# Side-chain replacements in an antibody Fv modelled against a Streptomyces acyl-CoA thioesterase

The surface covered by the binder consisted of several neighbouring β-strands and the adjoining loops of an acyl-CoA thioesterase from Streptomyces. It presented a mixture of hydrophobic side chains, polar and charged groups, and exposed backbone. The binder was an antibody Fv, made of heavy-chain and light-chain variable domains. All structures were computed, and every outcome came from comparing predicted interfaces rather than from measurement.

Target sequence: MARYTFHCPLRWSDSDTNQHINNVAFARYLEEARVHLQYDMTRALADRAPKDTAYIVARQEIAFRRPLLYRPEPVTIETWVTKIAGASLVLAYEIKDGEDVYATASSTLVSFNTVQQRPARLSDAERDYLTPLLEA

Starting design: VH: EVQLVESGGGLIQPGGSLRLSCAASGLDISNYYMSWVRQAPGKGLEWVSVILLNDSTYYADSVKGRFTISRDNSKNTLYLQMNSLRAEDTAVYYCARGMFMIDSWGQGTLVTVSS VL: DIQMTQSPSSLSASVGDRVTITCQASQDKNSMRNWYQQKPGKAPKLLIYDELILQTGVPSRFSGSGSGTDFTFTISSLQPEDIATYYCQQFVLRRYTFGQGTRLEIK

Here is the predicted structure of the unmutated complex.
């Protein structure tokens, strides 16, 4: 089993008056991690990548574990898959430094046909790419 | 915590009008599909209307032309304007949130249409 | 027209029984198919989405599956608190369509 790793830069403007990274910024950091994963998948699939589709976040939960203070060094975001269904997949995340976990999260993504405006089933190529990231 | 609180239900004569409101807290309704779902006494669930992220609206055939869904994002409030009410519109009306599935429901507000 | 046929319309079972409810959707593979529980006097509650994903906090005795136009909801071992009406639902073409419901009772 493998997790997708992204080193996410922090921004000074993300800090609140207590020098803590604000809650809204965590959602943006998760978005960066999953966009990088999606970009890497699209590149790996090449001509097998689905056409006219996008992943839409249908649901997201974030649990804040420890305060994250601004610093110039990036934070690590590990992303993996917990479920693959017909049109949906569930991602899990840890925002961390080694064993120090700042936040955990879960996102449900729905594959969506942007031309027809309806859910689209995940292709076999997508499933093959995502299965190595699957942790039950 | 997400909360959806409906109001504006009541007793009304056939042909009358009501406006339902759904005040949301714990979420920004502009980021979600928002729906009205109704349930007549002793009956099943019936979808009424949805408003999409781009403010496009869609309606069940039974209410088209009579009902209008809308929202005021500055007040985080969803509305259902119900005109030309009929006896078959008698139901509990639920405010509902979600994209592709409904993951949050209000407790409902009762609309009774009778003489 | 998108139509949902849910069966049975009512069901009586004993605690510990395996319970299965089936919906037949219109022929449209590109849809979201979900299950809801409604206890008397309460709002509905999402249990399962996209045929097989359990909503957070839903007990593992609940499960779903699908094949072609049919999708099923199963309670592996019925508990007294599972008395409710269960609804299937399909999201397709920007519409939410519900089955007529299955009233579940304990013998």
């Amino acid at each position: 089993m493998a997790r997708y790793t992204f080193h996410c830069p922090l921004r000074w403007s993300d800090s609140d008056t207590n020098q803590h990274i604000n809650n809204v910024a965590f959602a943006r950091y998760l978005e960066e991690a999953r966009v990088h994963l999606q970009y890497d998948m699209t590149r790996a699939l090449a001509d097998r990548a689905p056409k006219d589709t996008a992943y839409i976040v249908a649901r997201q939960e974030i649990a804040f574990r420890r305060p994250l203070l601004y610093r110039p060094e990036p934070v690590t975001i590990e992303t993996w898959v917990t479920k693959i269904a017909g049109a949906s997949l569930v991602l899990a995340y840890e925002i961390k430094d080694g064993e120090d976990v700042y936040a955990t999260a879960s996102s449900t993504l729905v594959s969506f046909n942007t031309v027809q405006q309806r859910p689209a089933r995940l292709s076999d190529a997508e499933r093959d790419y995502l299965t190595p990231l699957l942790e039950a | 915590e997400v909360q959806l609180v409906e109001s504006g239900g009541g007793l009304i004569q056939p042909g009358g009008s009501l406006r339902l409101s759904c005040a949301a807290s714990g979420l920004d309704i502009s980021n979600y599909y928002m729906s009205w779902v109704r349930q007549a006494p002793g009956k099943g669930l019936e979808w009424v209307s949805v408003i999409l992220l781009n403010d496009s609206t869609y309606y069940a055939d039974s209410v088209k032309g009579r009902f209008t869904i809308s929202r005021d994002n500055s007040k985080n409030t969803l509305y259902l304007q119900m005109n030309s009410l009929r006896a078959e519109d008698t139901a509990v009306y639920y405010c509902a949130r979600g994209m592709f599935m409904i993951d949050s429901w209000g407790q409902g507000t009762l609309v009774t249409v009778s003489s | 027209d998108i139509q949902m046929t849910q069966s049975p319309s009512s069901l009586s079972a004993s605690v510990g029984d395996r319970v299965t409810i089936t919906c037949q959707a219109s022929q449209d593979k590109n849809s979201m198919r979900n299950w809801y529980q409604q206890k008397p006097g309460k709002a509905p509650k999402l249990l399962i989405y996209d045929e097989l994903i359990l909503q957070t906090g839903v007990p593992s005795r609940f499960s779903g599956s699908g094949s072609g136009t049919d999708f099923t909801f199963t309670i592996s071992s019925l508990q007294p608190e599972d008395i409710a009406t269960y609804y299937c639902q399909q999201f397709v073409l920007r519409r939410y369509t519900f089955g007529q419901g299955t009233r579940l009772e304990i013998k």

Residues were numbered sequentially along each chain, not by an antibody convention. In the starting model, heavy-chain F100 lay against target I56, V110, F112 and P119, and light-chain M32 and F91 also reached P119. Light-chain D50 hydrogen-bonded to the backbone of target G86, A87 and S88 and to the S88 side chain, while light-chain L52 and I53 rested on target A85 nearby. Light-chain Y49 and T56 formed hydrogen bonds with target T108 and E61, respectively, and light-chain D28 paired with target R118.

## Light-chain Y49D

The Y49D variant scored below the starting design. The tyrosine, a framework residue just before CDR-L2, had both leaned on target T108 and hydrogen-bonded to it. With aspartate, the model could not place the binder reliably, so no new contacts could be assigned. A short, charged side chain probably could neither reach as far as the tyrosine hydroxyl nor replace the surface of the ring.

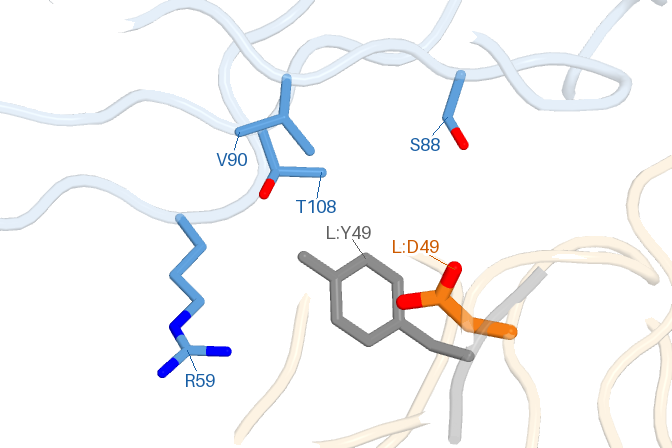
Light-chain Y49D is shown with target R59, S88, V90 and T108, with the old side chain in gray, the new one in orange and target residues in blue. Only one of the repeated predictions is pictured each time, with dashes for its possible hydrogen bonds; a bond that most other predictions lack is treated as absent in the text.

## Heavy-chain F100Y

Predicted affinity was far lower with F100Y than for the starting design. This CDR-H3 phenylalanine had occupied the nonpolar patch formed by target I56, V110, F112 and P119, whereas the tyrosine variant had no dependable binding mode. The only addition was a hydroxyl, which suggested that the patch lacked either room or a hydrogen-bond partner for it.

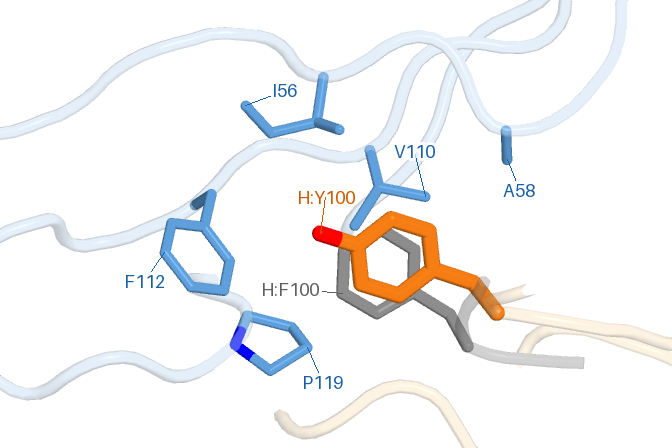
Heavy-chain F100Y is shown with target I56, A58, V110, F112 and P119.

## Light-chain L52Y

The L52Y variant underperformed the starting design in silico. Leucine in CDR-L2 had made a hydrophobic contact with target A85, and the position of the binder became uncertain once tyrosine took its place. A long, rigid ring may have been hard to accommodate so close to the target loop held by light-chain D50.

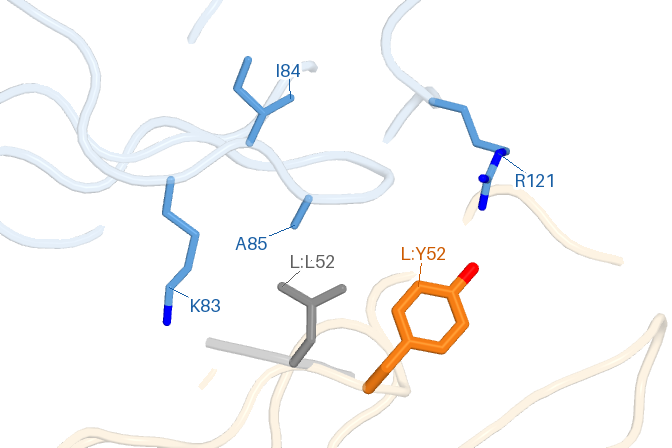
Light-chain L52Y is shown with target K83, I84, A85 and R121.

## Light-chain S31Y, Y49G and R94P

Together, S31Y, Y49G and R94P scored below the starting design. Beforehand, S31 had made no consistent contact with the target, Y49 had engaged target T108, and R94 had only grazed target Q117. The variant gave no trustworthy arrangement of the complex. Removing the tyrosine side chain was a plausible cause, given the Y49D result, but the added ring in CDR-L1 or the backbone restriction from proline in CDR-L3 could also have contributed.

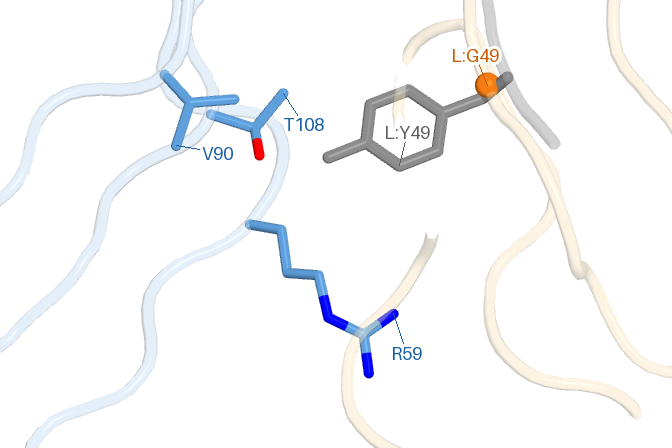
Light-chain Y49G is shown with target R59, V90 and T108.

## Light-chain D28T

With D28T, the design fell far below the starting sequence in predicted affinity. The CDR-L1 aspartate had formed a salt bridge with target R118, and without it the modelled complex was poorly defined. Threonine can form hydrogen bonds but carries no charge, so the result suggested that charge pairing with this arginine helped to position the antibody.

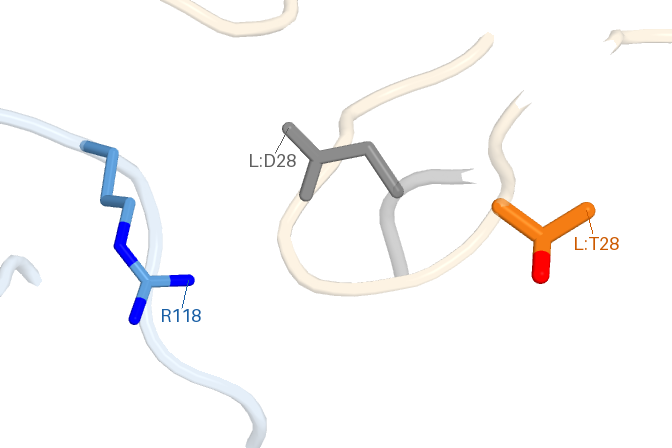
Light-chain D28T is shown with target R118.

## Heavy-chain F100L

The F100L variant also scored far below the starting design. Leucine preserved the nonpolar character of the side chain facing target I56, V110, F112 and P119, yet no reliable placement of the binder emerged. Taken with F100Y, this implied that neither hydrophobicity nor aromaticity was sufficient alone. The patch appeared to suit the flat, unsubstituted ring of phenylalanine.

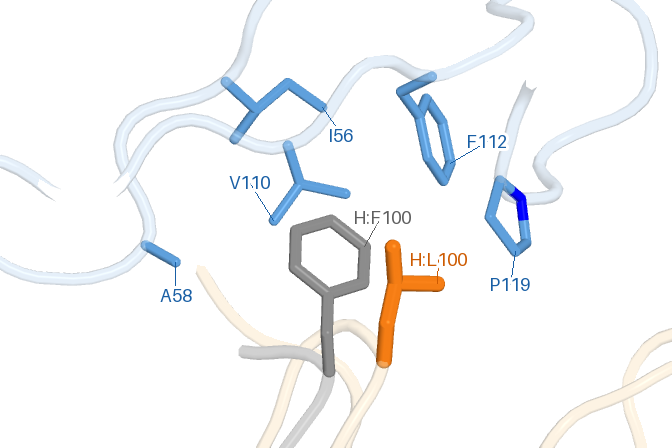
Heavy-chain F100L is shown with target I56, A58, V110, F112 and P119.

## Heavy-chain L53Q with light-chain N30D and M32F

The combination of heavy-chain L53Q with light-chain N30D and M32F outperformed the starting design in silico. It became the best design so far, and all three replacements were carried forward.

Light-chain N30 had only brushed target residues R118 to R121, whereas D30 lay against R118 and formed a salt bridge with it. Light-chain F32 kept the contacts of methionine with target V110 and P119 and added one with A87. Elsewhere, light-chain R94 gained a hydrogen bond to target Q117. Heavy-chain position 53, in CDR-H2, had no lasting target contact as either leucine or glutamine. Added negative charge beside an arginine and a rigid ring against valine and proline were both chemically reasonable sources of the gain, but none of the replacements was tested alone.

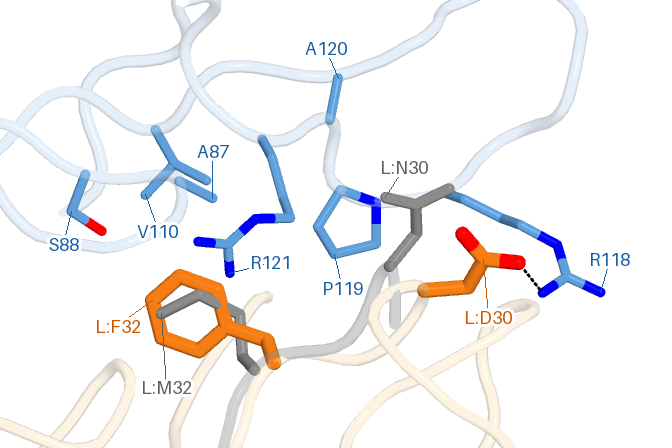
Light-chain M32F and N30D are shown with target A87, S88, V110 and R118 to R121.

## Heavy-chain Y33F

The Y33F variant had a lower predicted affinity than the best design so far. Neither tyrosine nor phenylalanine at this CDR-H1 position engaged the target consistently, but heavy-chain M99 lost its contact with target F112. The effect therefore seemed indirect, and the hydroxyl may have helped to support the neighbouring CDR-H3 loop.

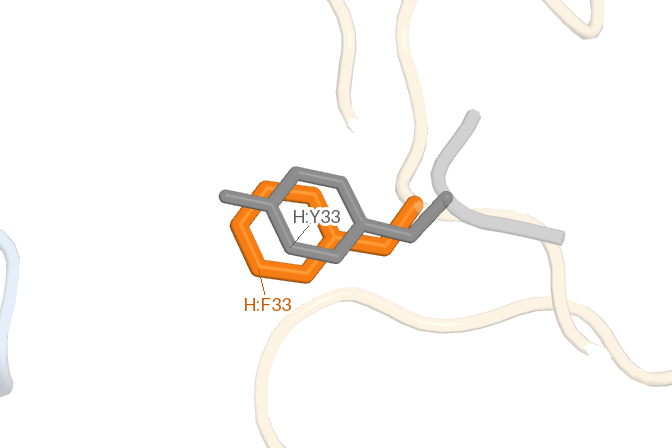
Heavy-chain Y33F is shown with no target residue close enough to be drawn.

## Light-chain L52F

In silico, L52F underperformed the best design so far by a wide margin. Leucine in that design touched target K83 as well as A85, while phenylalanine left the docking unresolved. Both aromatic residues tried here had now scored below leucine, which pointed to the bulk or shape of the ring, rather than the tyrosine hydroxyl, as the likely difficulty.

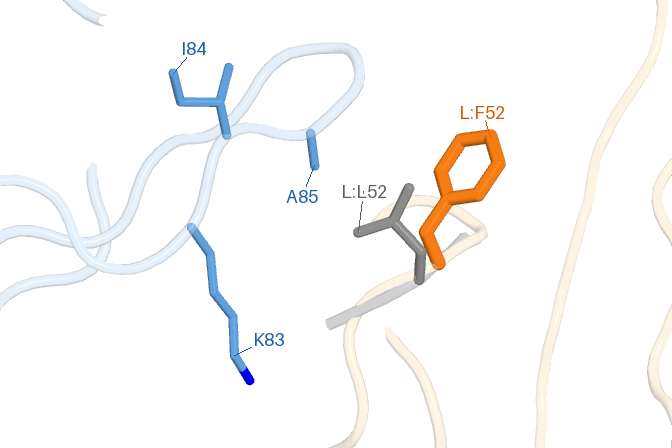
Light-chain L52F is shown with target K83, I84 and A85.

## Light-chain L52I

The L52I variant scored above the best design so far and took its place. Isoleucine contacted the same target residues as leucine, K83 and A85, so the contacts alone did not explain the gain. Its β-branched shape may have fitted this surface more closely or steadied CDR-L2, without the bulk of a ring.

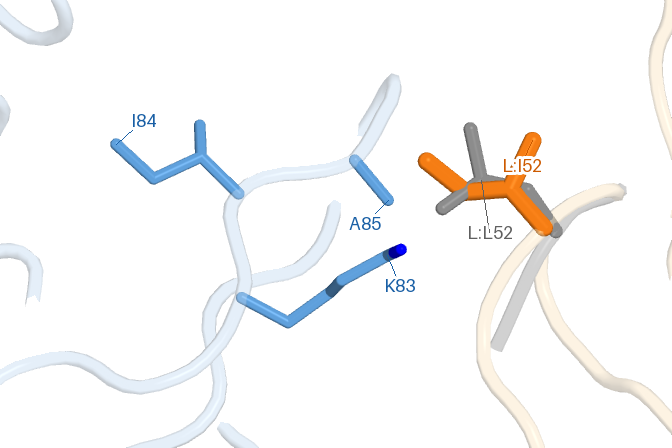
Light-chain L52I is shown with target K83, I84 and A85.

## Heavy-chain Y33F in the L52I background

Applied to the design carrying light-chain I52, heavy-chain Y33F again scored below the best design so far. As before, position 33 had no persistent target contact with either side chain, and heavy-chain M99 disengaged from target F112. The recurrence supported an indirect role for the tyrosine, which was retained.

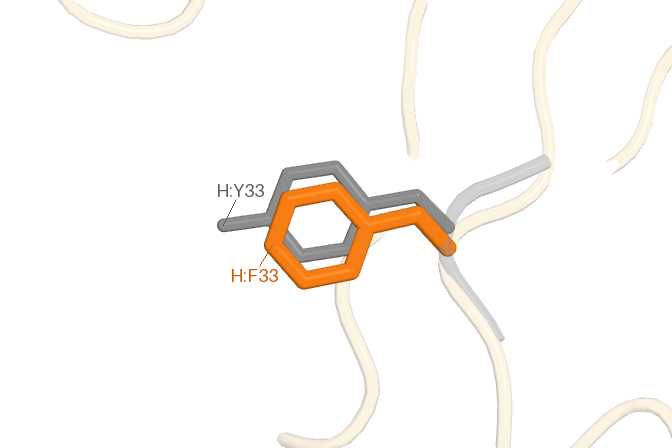
Heavy-chain Y33F is shown in the light-chain L52I background, with no target residue near enough to appear.

## Heavy-chain D103Q

Predicted affinity was higher with D103Q, and this variant became the best design so far. The CDR-H3 aspartate had made only marginal contact with target R59, whereas glutamine hydrogen-bonded to the backbone of target A58. Glutamine is longer than aspartate and its amide can donate as well as accept hydrogen bonds, which probably let it reach the strand backbone. That bond appeared to be worth more than a negative charge loosely placed near the arginine.

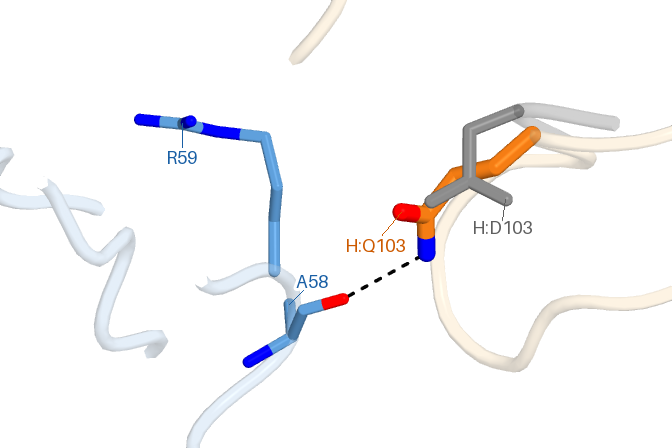
Heavy-chain D103Q is shown with target A58 and R59.

## Light-chain Y49L

The Y49L variant scored far below the best design so far. Tyrosine had by then been hydrogen-bonding to both target R59 and T108; leucine still rested against T108 but could form neither bond. Other contacts shifted too. Heavy-chain F100 left target I56 and A58 and met R118, and light-chain D28 lost its salt bridge with R118. New contacts from heavy-chain Y33 to the target Q117 backbone and from light-chain I53 to target S88 did not compensate. Together with the aspartate and glycine variants, this suggested that a hydroxyl held out on a ring helped to keep the wider interface aligned.

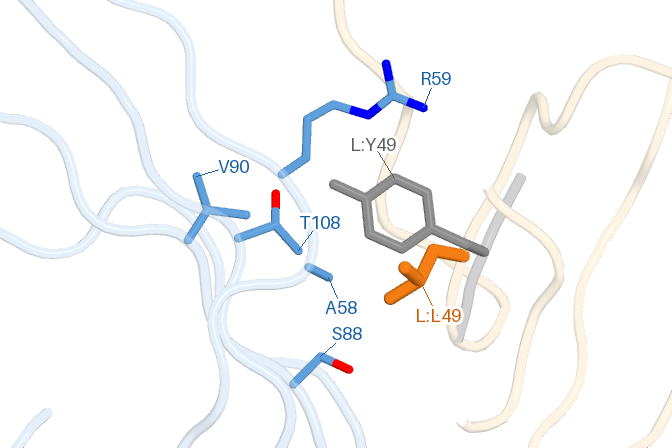
Light-chain Y49L is shown with target A58, R59, S88, V90 and T108.

## Heavy-chain Y33F and Q103S with light-chain K29I

Combining heavy-chain Y33F and Q103S with light-chain K29I gave a far lower predicted affinity than the best design so far. Serine, probably too short, did not keep the hydrogen bond from Q103 to the target A58 backbone. Heavy-chain position 33 and light-chain position 29 made no regular target contact before or after. Heavy-chain M99 again lost target F112, and heavy-chain F100 lost I56 and A58. CDR-H3 thus seemed less well seated, although the decline could not be divided among the replacements.

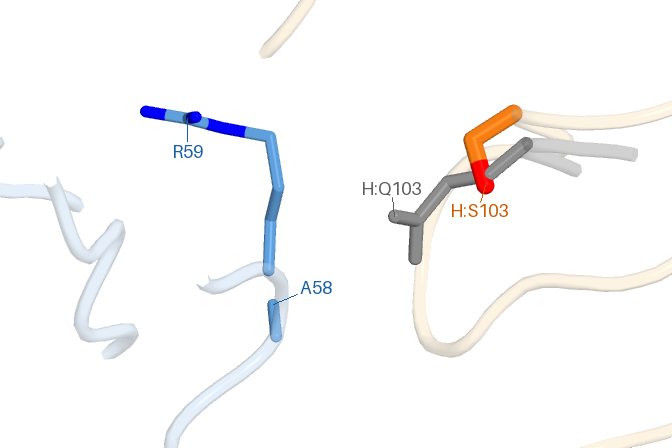
Heavy-chain Q103S is shown with target A58 and R59.

## Light-chain Q55E

The Q55E variant underperformed the best design so far in silico. Glutamine had scarcely reached target R59, and glutamate formed a salt bridge with it, but light-chain Y49 lost its hydrogen bond to the same arginine. The new charge may have drawn R59 away from the tyrosine, exchanging one interaction for another at a net cost.

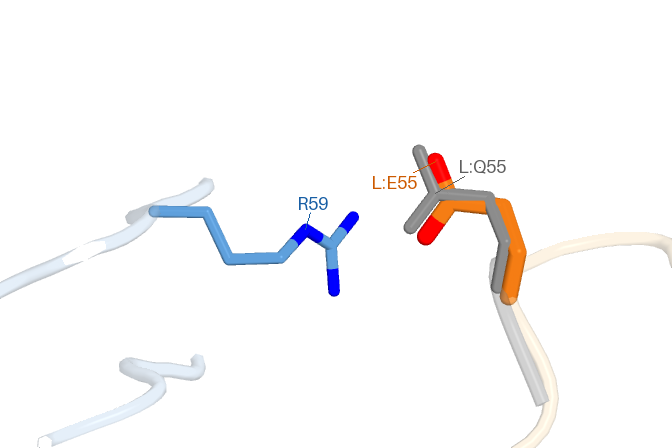
Light-chain Q55E is shown with target R59.

## Final design

The best design overall was the variant obtained with heavy-chain D103Q. It carried heavy-chain L53Q and D103Q and light-chain N30D, M32F and L52I. It scored far above the starting design, and its interface was predicted with moderate confidence.

Final sequence: VH: EVQLVESGGGLIQPGGSLRLSCAASGLDISNYYMSWVRQAPGKGLEWVSVILQNDSTYYADSVKGRFTISRDNSKNTLYLQMNSLRAEDTAVYYCARGMFMIQSWGQGTLVTVSS VL: DIQMTQSPSSLSASVGDRVTITCQASQDKDSFRNWYQQKPGKAPKLLIYDEIILQTGVPSRFSGSGSGTDFTFTISSLQPEDIATYYCQQFVLRRYTFGQGTRLEIK

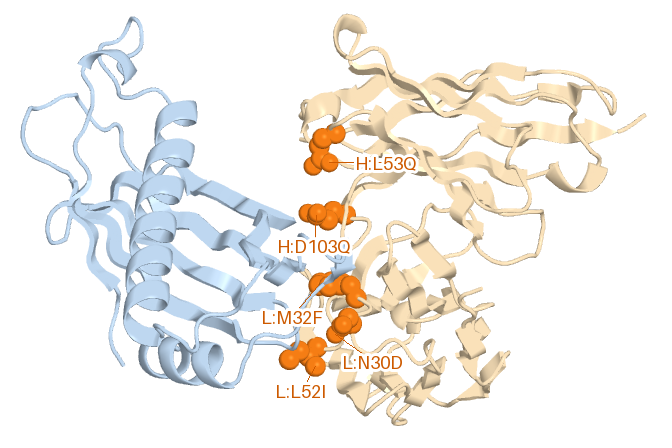
The whole final complex is shown with the target in pale blue, the binder in pale orange and the side chains that differ from the start as orange spheres.

## What the predictions favored at this site

The predictions favored phenylalanine at heavy-chain position 100, against target I56, A58, V110, F112 and P119, with heavy-chain M99 and light-chain F32 covering parts of the same patch. Around it, they favored well-placed polar groups: light-chain Y49 for target R59 and T108, heavy-chain Q103 for the A58 backbone, and light-chain D28 for R118. Light-chain D30 arrived with an improvement, but its salt bridge was not among the contacts of the final model. Beside target K83 and A85, a compact aliphatic residue suited light-chain position 52, with isoleucine preferred to leucine.

Light-chain D50 on the target G86 to S88 segment, I53 on K83, A85 and V90, T56 on E61, L93 on R118 and R94 on Q117 completed the modelled interface, although none was varied alone.

The predictions disfavored tyrosine or leucine at heavy-chain position 100, aromatic rings at light-chain position 52, and loss of light-chain Y49 or the charge of D28. They also weighed against removing the hydroxyl of heavy-chain Y33, despite its lack of direct contact, and against a glutamate at light-chain position 55 that appeared to compete with Y49 for target R59.